How does a small helical protein get a grip on a surface that is greasy in the middle and charged at the edges? That is the problem posed by our target, an outer membrane insertion C-signal protein from Cyclobacteriaceae. Its strands display methionine, valine, isoleucine and phenylalanine, while the neighbouring loops carry acids and arginines.

Here is the target: MKKIILFSLTLFFMVTLESQAQISAGVYRLSSATFAAIGTDPDNQMFGEARVSTGRNVGIEGTFGYNFVRRDEVNFYSGFHLGTEGGNNGFYLGVPLGVLVKPFATKNFGFLMEASPIFPNERRNFFRAGIGLKYTFR

And here is the starting minibinder, 63 residues long: NDDEDKELEAALQALVEAASFIEAVLDAVPPKSEKSKEDLELAKKVLKAVKRIARFLIARLRQ

Predicted structure:
Amino acid sequence: MKKIILFSLTLFFMVTLESQAQISAGVYRLSSATFAAIGTDPDNQMFGEARVSTGRNVGIEGTFGYNFVRRDEVNFYSGFHLGTEGGNNGFYLGVPLGVLVKPFATKNFGFLMEASPIFPNERRNFFRAGIGLKYTFR
Amino acid sequence: NDDEDKELEAALQALVEAASFIEAVLDAVPPKSEKSKEDLELAKKVLKAVKRIARFLIARLRQ
């Protein structure tokens, strides 16, 4: 089951990247976790992201986003997270709400602010929030 | 409980700090057009609203 889920997520991202023609990279500080991320074009109606965090255990997260507001210089998005914090911590689901601001002329570089209720299967729910930097290769 | 409240407070404070930083960036960038000005003003309005809500909740947690 875990191998099938990982394989399916990998294939989904590979197909999505080919269809989108653009990729993004980011670094986010969300509460006490630091994430490195690679994803699809964040300006599409729907976008996806793979995120890795480091620490005592390596965490991974898939984030799927829906831009319910899309403007040249600001997007507002929601979506869902599916991830793991590593070790024997199980998995978690989450619901992001975020803002991506692209204030410069090139629109490649953006600042994001994201807040998410997180629902782990083996510990108490918590609220995660913070700031990030995202670069979209165009 | 106390640990949950402190975690929530820390996350809300991180949100206030994120919003403040992004606002400072937006204040430093001159708008390029009227459309750009509208987009950036919308972003600022949302960031201010988020800060107001977060600060209200932080105050409630501290009571």
């Amino acid at each position: 089951m875990k191998k099938i889920i990982l394989f399916s997520l990998t294939l989904f991202f590979m197909v999505t990247l080919e269809s989108q023609a653009q990729i993004s990279a980011g670094v986010y500080r969300l509460s006490s976790a630091t994430f490195a991320a690679i994803g699809t074009d964040p300006d599409n109606q729907m976008f996806g992201e793979a995120r890795v965090s480091t620490g005592r255990n390596v965490g991974i997260e898939g984030t799927f986003g829906y831009n319910f507001v899309r403007r040249d210089e600001v997007n507002f998005y929601s979506g869902f997270h599916l991830g793991t914090e590593g070790g024997n911590n199980g998995f978690y689901l989450g619901v992001p709400l975020g803002v991506l601001v692209k204030p410069f002329a090139t629109k490649n570089f953006g600042f994001l602010m994201e807040a998410s209720p997180i629902f782990p299967n083996e510990r108490r729910n918590f609220f995660r929030a913070g700031i990030g930097l995202k670069y979209t290769f165009r | 409980n106390d640990d949950e409240d402190k975690e929530l407070e820390a996350a809300l404070q991180a949100l206030v700090e994120a919003a403040s930083f992004i606002e400072a960036v937006l204040d430093a960038v001159p708008p390029k057009s009227e459309k750009s000005k509208e987009d950036l003003e919308l972003a600022k309005k949302v960031l201010k609203a988020v800060k107001r809500i977060a600060r209200f909740l932080i105050a409630r947690l501290r009571q």

The binder's first helix runs across target F127, M113, I131 and F111. After a loop, its second helix returns past target R71, D72, E73 and F76. Each mutant is made from the current lead, the best design so far, and compared with it. All the structures and outcomes we will discuss are computed, and none has been confirmed by experiment.

We begin with E7W/L8V/K35F, which is predicted to weaken binding greatly. In the starting binder, E7 grazes target F126, L8 rests on target F127, and K35 forms a salt bridge with target D72. Phenylalanine cannot keep that bridge and valine has less reach, but the mutant has no reliable placement in which to check either idea.

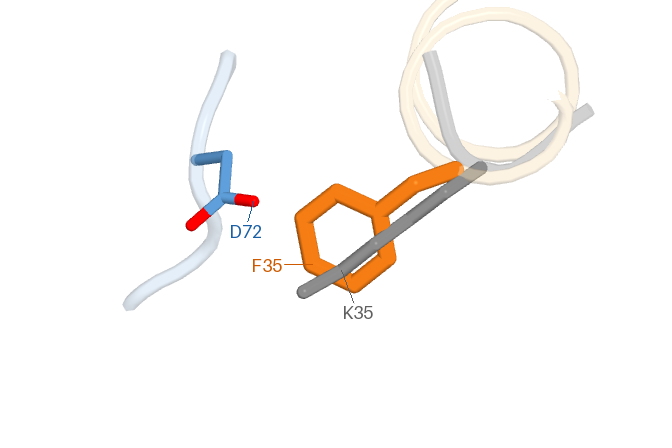
Binder edit K35F near target D72, overlaid on the earlier pose, with the old side chain gray, the new one orange and target residues blue. These views use one predicted model apiece and draw its polar contacts as dashes; some don't hold up in repeat predictions, and the text doesn't count them.

With A18I/L40A/V46A, the modelled interaction gets far weaker, and no dependable complex emerges. Binder A18 originally sits against target M113 and I131, where isoleucine may be too bulky. On the second helix, the new alanines would trim side chains that touch target E73 and F76, so crowding and lost packing are both plausible.

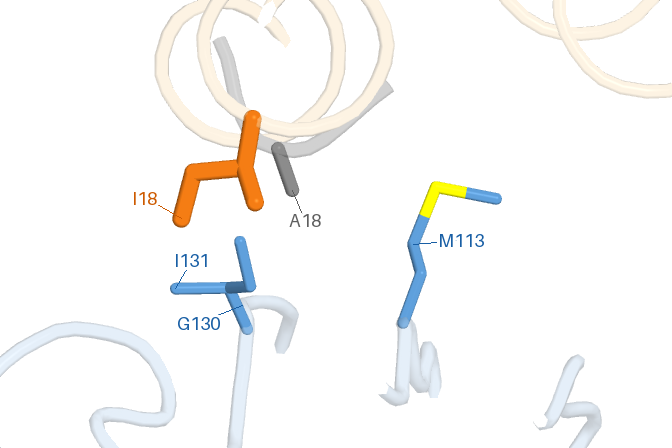
Binder edit A18I, overlaid on the earlier pose, with target M113, G130 and I131.

A11W/K35N/L47V is a much poorer predicted binder, and its position on the target is uncertain. It puts a large ring where binder A11 meets target F127, removes the charge paired with target D72, and shortens a leucine lying on target M113. Any of these could contribute.

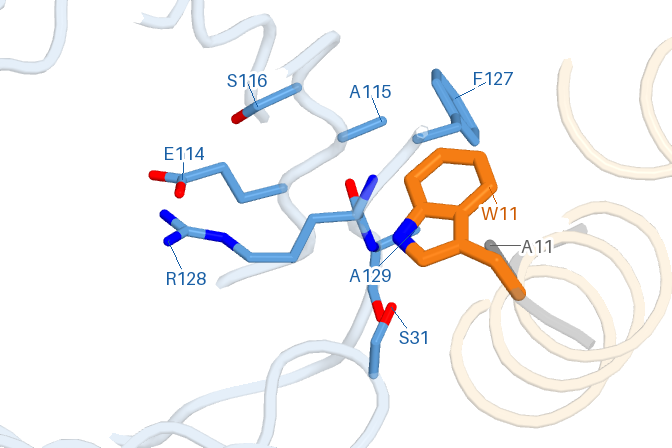
Binder edit A11W, overlaid on the earlier pose, near target S31, A115, F127 and A129.

Next comes L12Y/L15V/F21W, and predicted binding falls sharply. Along the binder's first helix, L12 originally skims target F127, L15 nestles among target M113, A115 and A129, and F21 covers target F111 and I131. Valine may be too short to reach those small alanines, although we have no trustworthy new contacts to inspect.

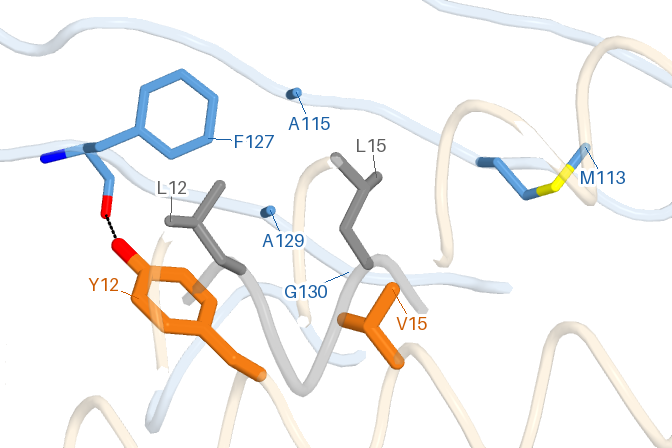
Binder edits L15V/L12Y with target M113, A115, F127 and A129.

L26I/L40R/L42Y leaves the modelled interaction about as strong as before. Binder R40 turns simple packing on target E73 into a salt bridge and hydrogen-bonds to the backbone of target P103, while binder Y42 adds target V69 to its neighbours. However, binder I26 loses target P103, and binder I22 loses target I131. Gains and losses may cancel, and we keep the starting design.

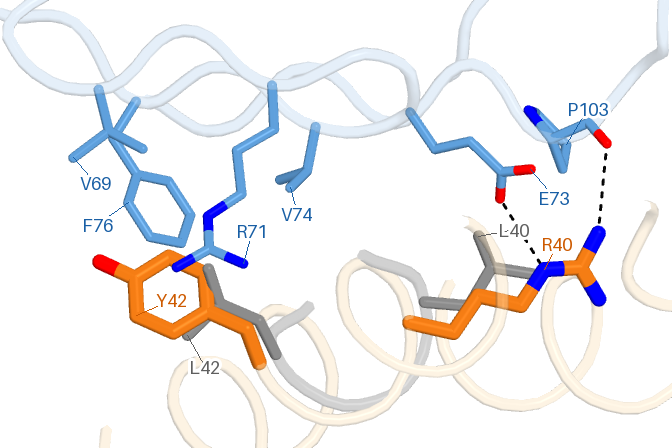
Binder edits L42Y/L40R with target V69, R71, E73, F76 and P103.

For L15M/D39E/A43V, the prediction is much weaker binding, with no settled arrangement. Binder D39 normally pairs with target R71 and hydrogen-bonds to the backbone of target D72 and E73. Glutamate keeps the charge, but its extra carbon could spoil that geometry. The other edits may also disturb packing around target M113 and V74.

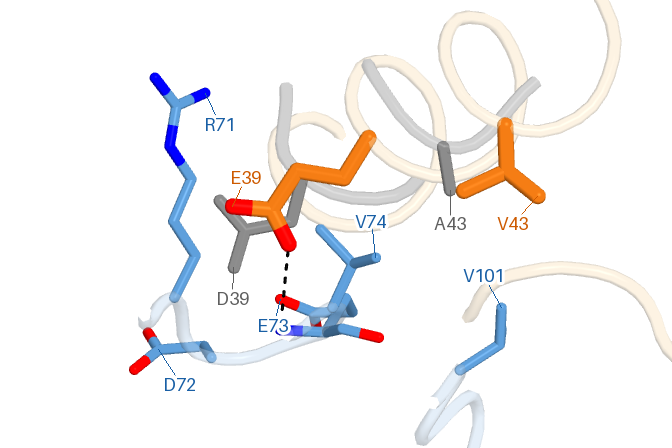
Binder edits D39E/A43V with target R71, D72, E73, V74 and V101.

A11S/V29T/K32R is predicted to strengthen binding. Binder S11 keeps alanine's contact with target F127 and adds hydrogen bonds to that residue's backbone and to target S31. In the binder's loop, T29 touches target P103 and F104 just as valine does. Binder R32, unlike the lysine, engages target E73 and A105, though it also nears the like charge of target K107. The new polar contacts probably help, but no edit is isolated. All three carry forward in the current lead.

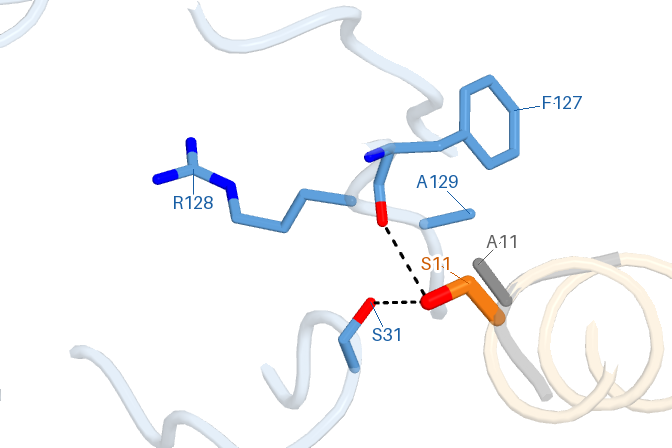
Binder edit A11S with target S31, F127, R128 and A129.

Adding A10Y/A14Q/E23K makes little difference to predicted binding. Binder Y10 gains packing against target S31 and S32, but position 14 still only brushes the target, and position 23 has no lasting partner either way. An added contact need not improve a design, and the current lead stays.

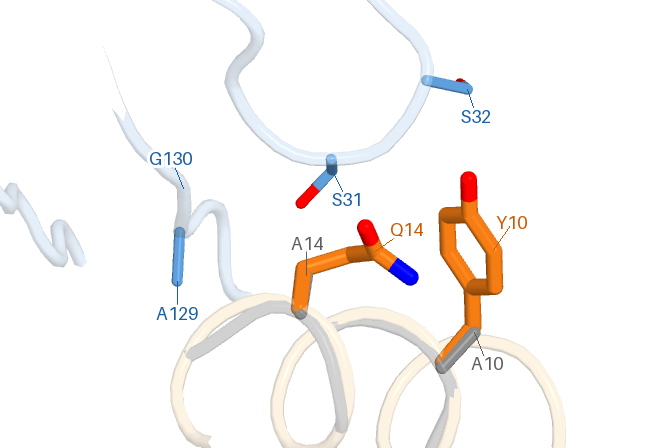
Binder edits A14Q/A10Y with target S31, S32, A129 and G130.

Now take I22F/R32I/L40Y: the modelled interaction becomes far weaker, and the binder cannot be placed with confidence. In the current lead, I22 fits among target V101, F111, M113 and I131, a space that may not accept a rigid ring. The mutant also gives up the arginine paired with target E73 and enlarges the side chain beside target P103.

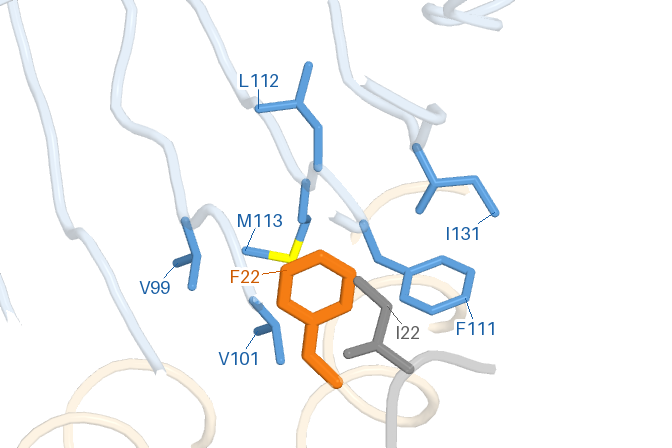
Binder edit I22F among target V101, F111, M113 and I131.

F21W/V25I/D39H gives a far poorer predicted binder, and here the whole binder shifts. Its W21 loses phenylalanine's hold on target F111 and I131, although its I25 gains target V101. Binder H39 hydrogen-bonds to target R71 but lacks aspartate's salt bridge and backbone bonds. Binder L15, I22 and L26 shed contacts too, suggesting that the disruption spreads.

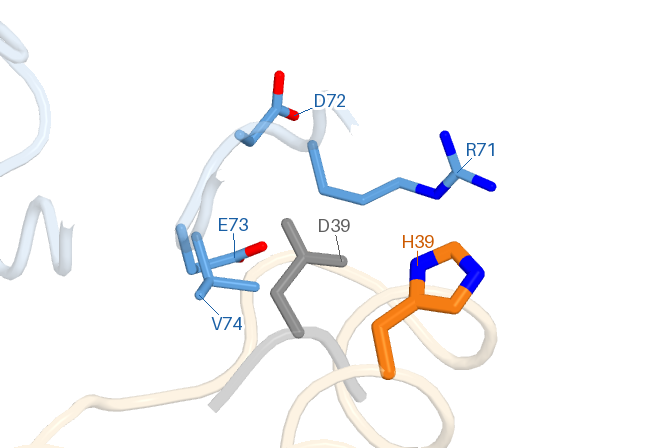
Binder edit D39H with target R71, D72, E73 and V74.

With D2P/A10Y/L40F, the modelled interaction gets stronger, and this mutant becomes the current lead. Binder position 2 has no steady partner before or after, Y10 settles against target S31 and S32, and binder F40 takes over leucine's contacts with target E73 and P103. Since A10Y also appears in a neutral mutant, the broad ring of F40 is a tempting explanation, but that remains an inference.

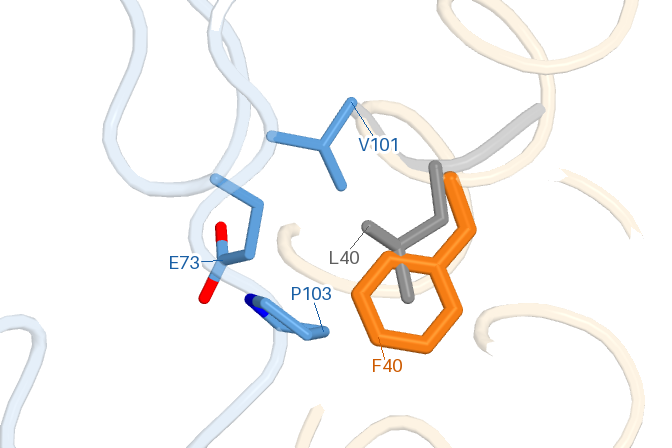
Binder edit L40F with target E73, V101 and P103.

R32A/S36A/A43V is predicted to bind about equally well, so it is not kept. The binder loses its touch on target A105 and its hydrogen bonds to the E73 side chain and D72 backbone of the target. Meanwhile, binder V43 reaches target V101 as well as V74, perhaps compensating. Valine is tolerable here, which turns suspicion toward L15M or D39E in the earlier mutant containing A43V.

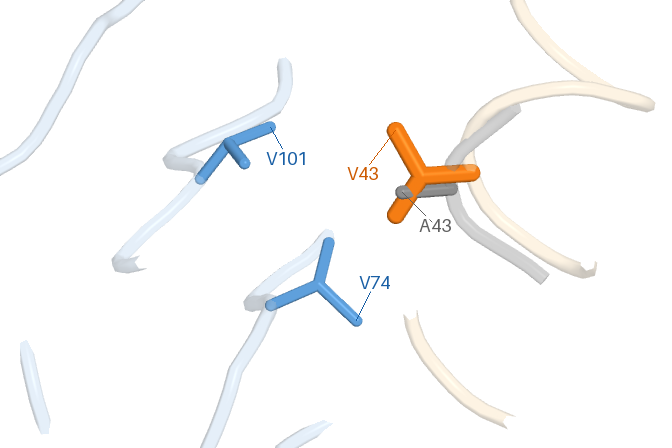
Binder edit A43V with target V74 and V101.

S11W/A18V/S36N weakens predicted binding severely, leaving no credible complex. Tryptophan removes the hydroxyl that bonds to target S31 and F127, valine adds bulk against target M113, G130 and I131, and asparagine changes a hydrogen-bond partner of target E73. Binder positions 11 and 18 may simply have little room to spare.

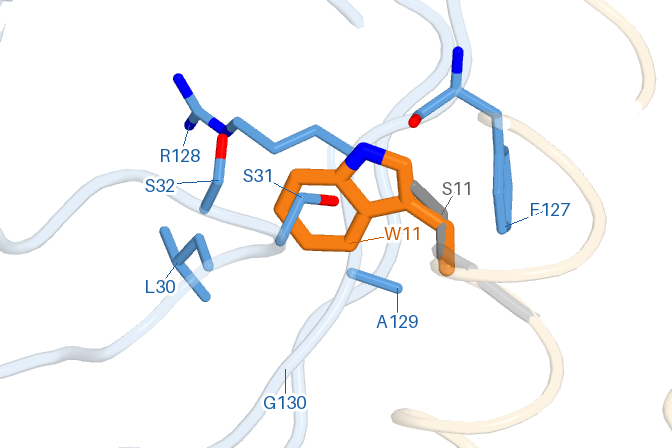
Binder edit S11W, overlaid on the earlier pose, near target S31, F127, R128 and A129.

After P2D/A14K/K45S, the modelled interaction is essentially unchanged, and the current lead stands. Binder positions 2 and 45 make no consistent contact with either residue in place, and K14, like alanine, only skims target A129 and G130. Restoring aspartate at no evident cost suggests that the proline contributes little.

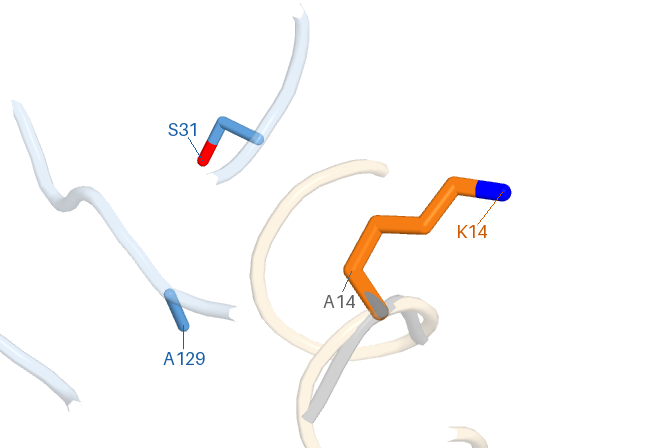
Binder edit A14K with target S31 and A129.

A18G/S36T/F40I is a much poorer predicted binder. Without alanine's methyl group, binder G18 scarcely reaches target M113 and I131, and glycine may also loosen the helix. Binder T36 loses the hydrogen bond to target E73, and binder I40 loses target P103. Packing rearranges along the binder's first helix, where A19 and V25 gain contacts while L15 and I22 give some up.

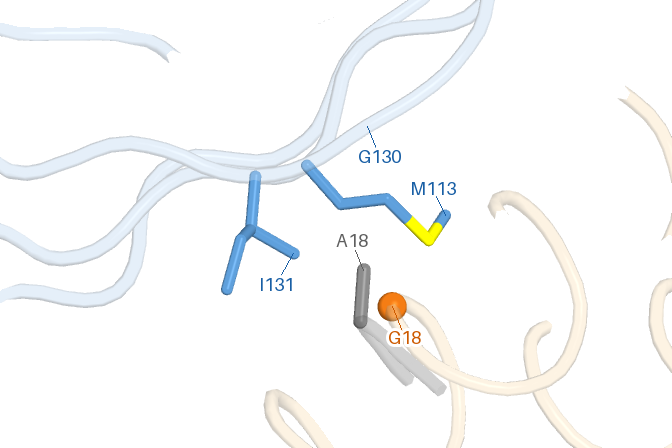
Binder edit A18G with target M113, G130 and I131.

E4N/E7Y/F40V is predicted to weaken binding. In the current lead, both E4 and E7 form salt bridges with target R124. These disappear, although binder N4 still touches that arginine and binder Y7 lies against target S31 and F126. Binder V40 falls short of target P103. The gains, including a bridge from binder R32 to target D72, apparently do not cover the losses.

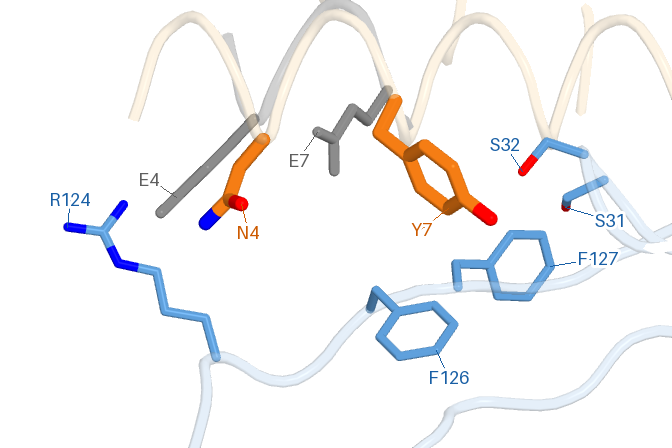
Binder edits E7Y/E4N with target S31, R124 and F126.

With E7M/S11A/I22T, the modelled interaction gets much weaker, and no reliable bound arrangement remains. The edits remove an acid paired with target R124 and the hydroxyl bonded to target S31 and F127, and put a polar group into the greasy patch around target V101 and I131. The starting design manages with A11, so that reversal alone seems an unlikely explanation.

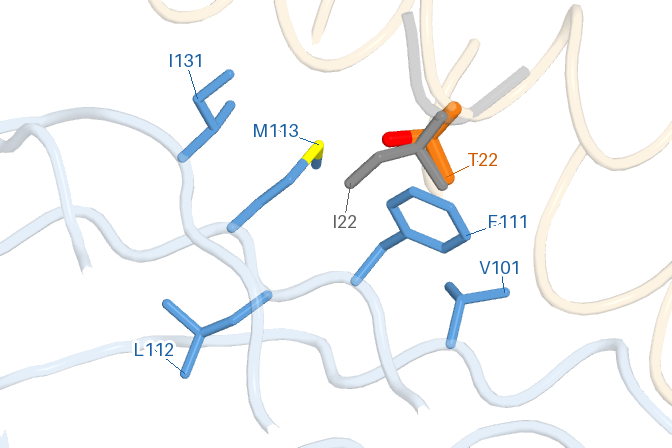
Binder edit I22T among target V101, F111, M113 and I131.

The best design overall therefore combines A11S/V29T/K32R with D2P/A10Y/L40F. It is a far better predicted binder than the start, and its interface is modelled with confidence.

Its sequence is: NPDEDKELEYSLQALVEAASFIEAVLDATPPRSEKSKEDFELAKKVLKAVKRIARFLIARLRQ

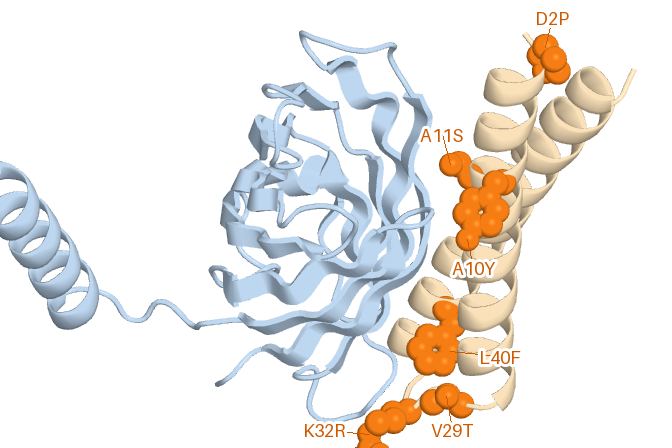
The whole final complex, with the target pale blue, the binder pale orange and side chains that differ from the start as orange spheres.

So what does this target want? Because the edits come in groups, each preference is an inference. Over the strands, the predictions favor a continuous hydrophobic face: binder L8 and L12 on target F127, and binder L15, A18, F21, I22 and V25 across the patch around target F111, M113 and I131. Binder L42, A43, V46, L47 and V50 extend that face over target V74, F76 and M113. Size seems to matter, with leucine favored at binder position 15, alanine at 18 and isoleucine at 22.

Around the rim, the predictions favor well-placed polar groups: a small hydroxyl at binder position 11, aspartate at 39 for the target's R71 to E73 loop, and acids at binder positions 4 and 7 for target R124. Phenylalanine at binder position 40 appears to suit target E73 and P103, while binder positions 2, 14, 23 and 45 look permissive. The predictions disfavor mutants that put tryptophan at 11 or 21, enlarge or shrink A18, replace L15, I22 or D39, or put a short or beta-branched side chain at 40.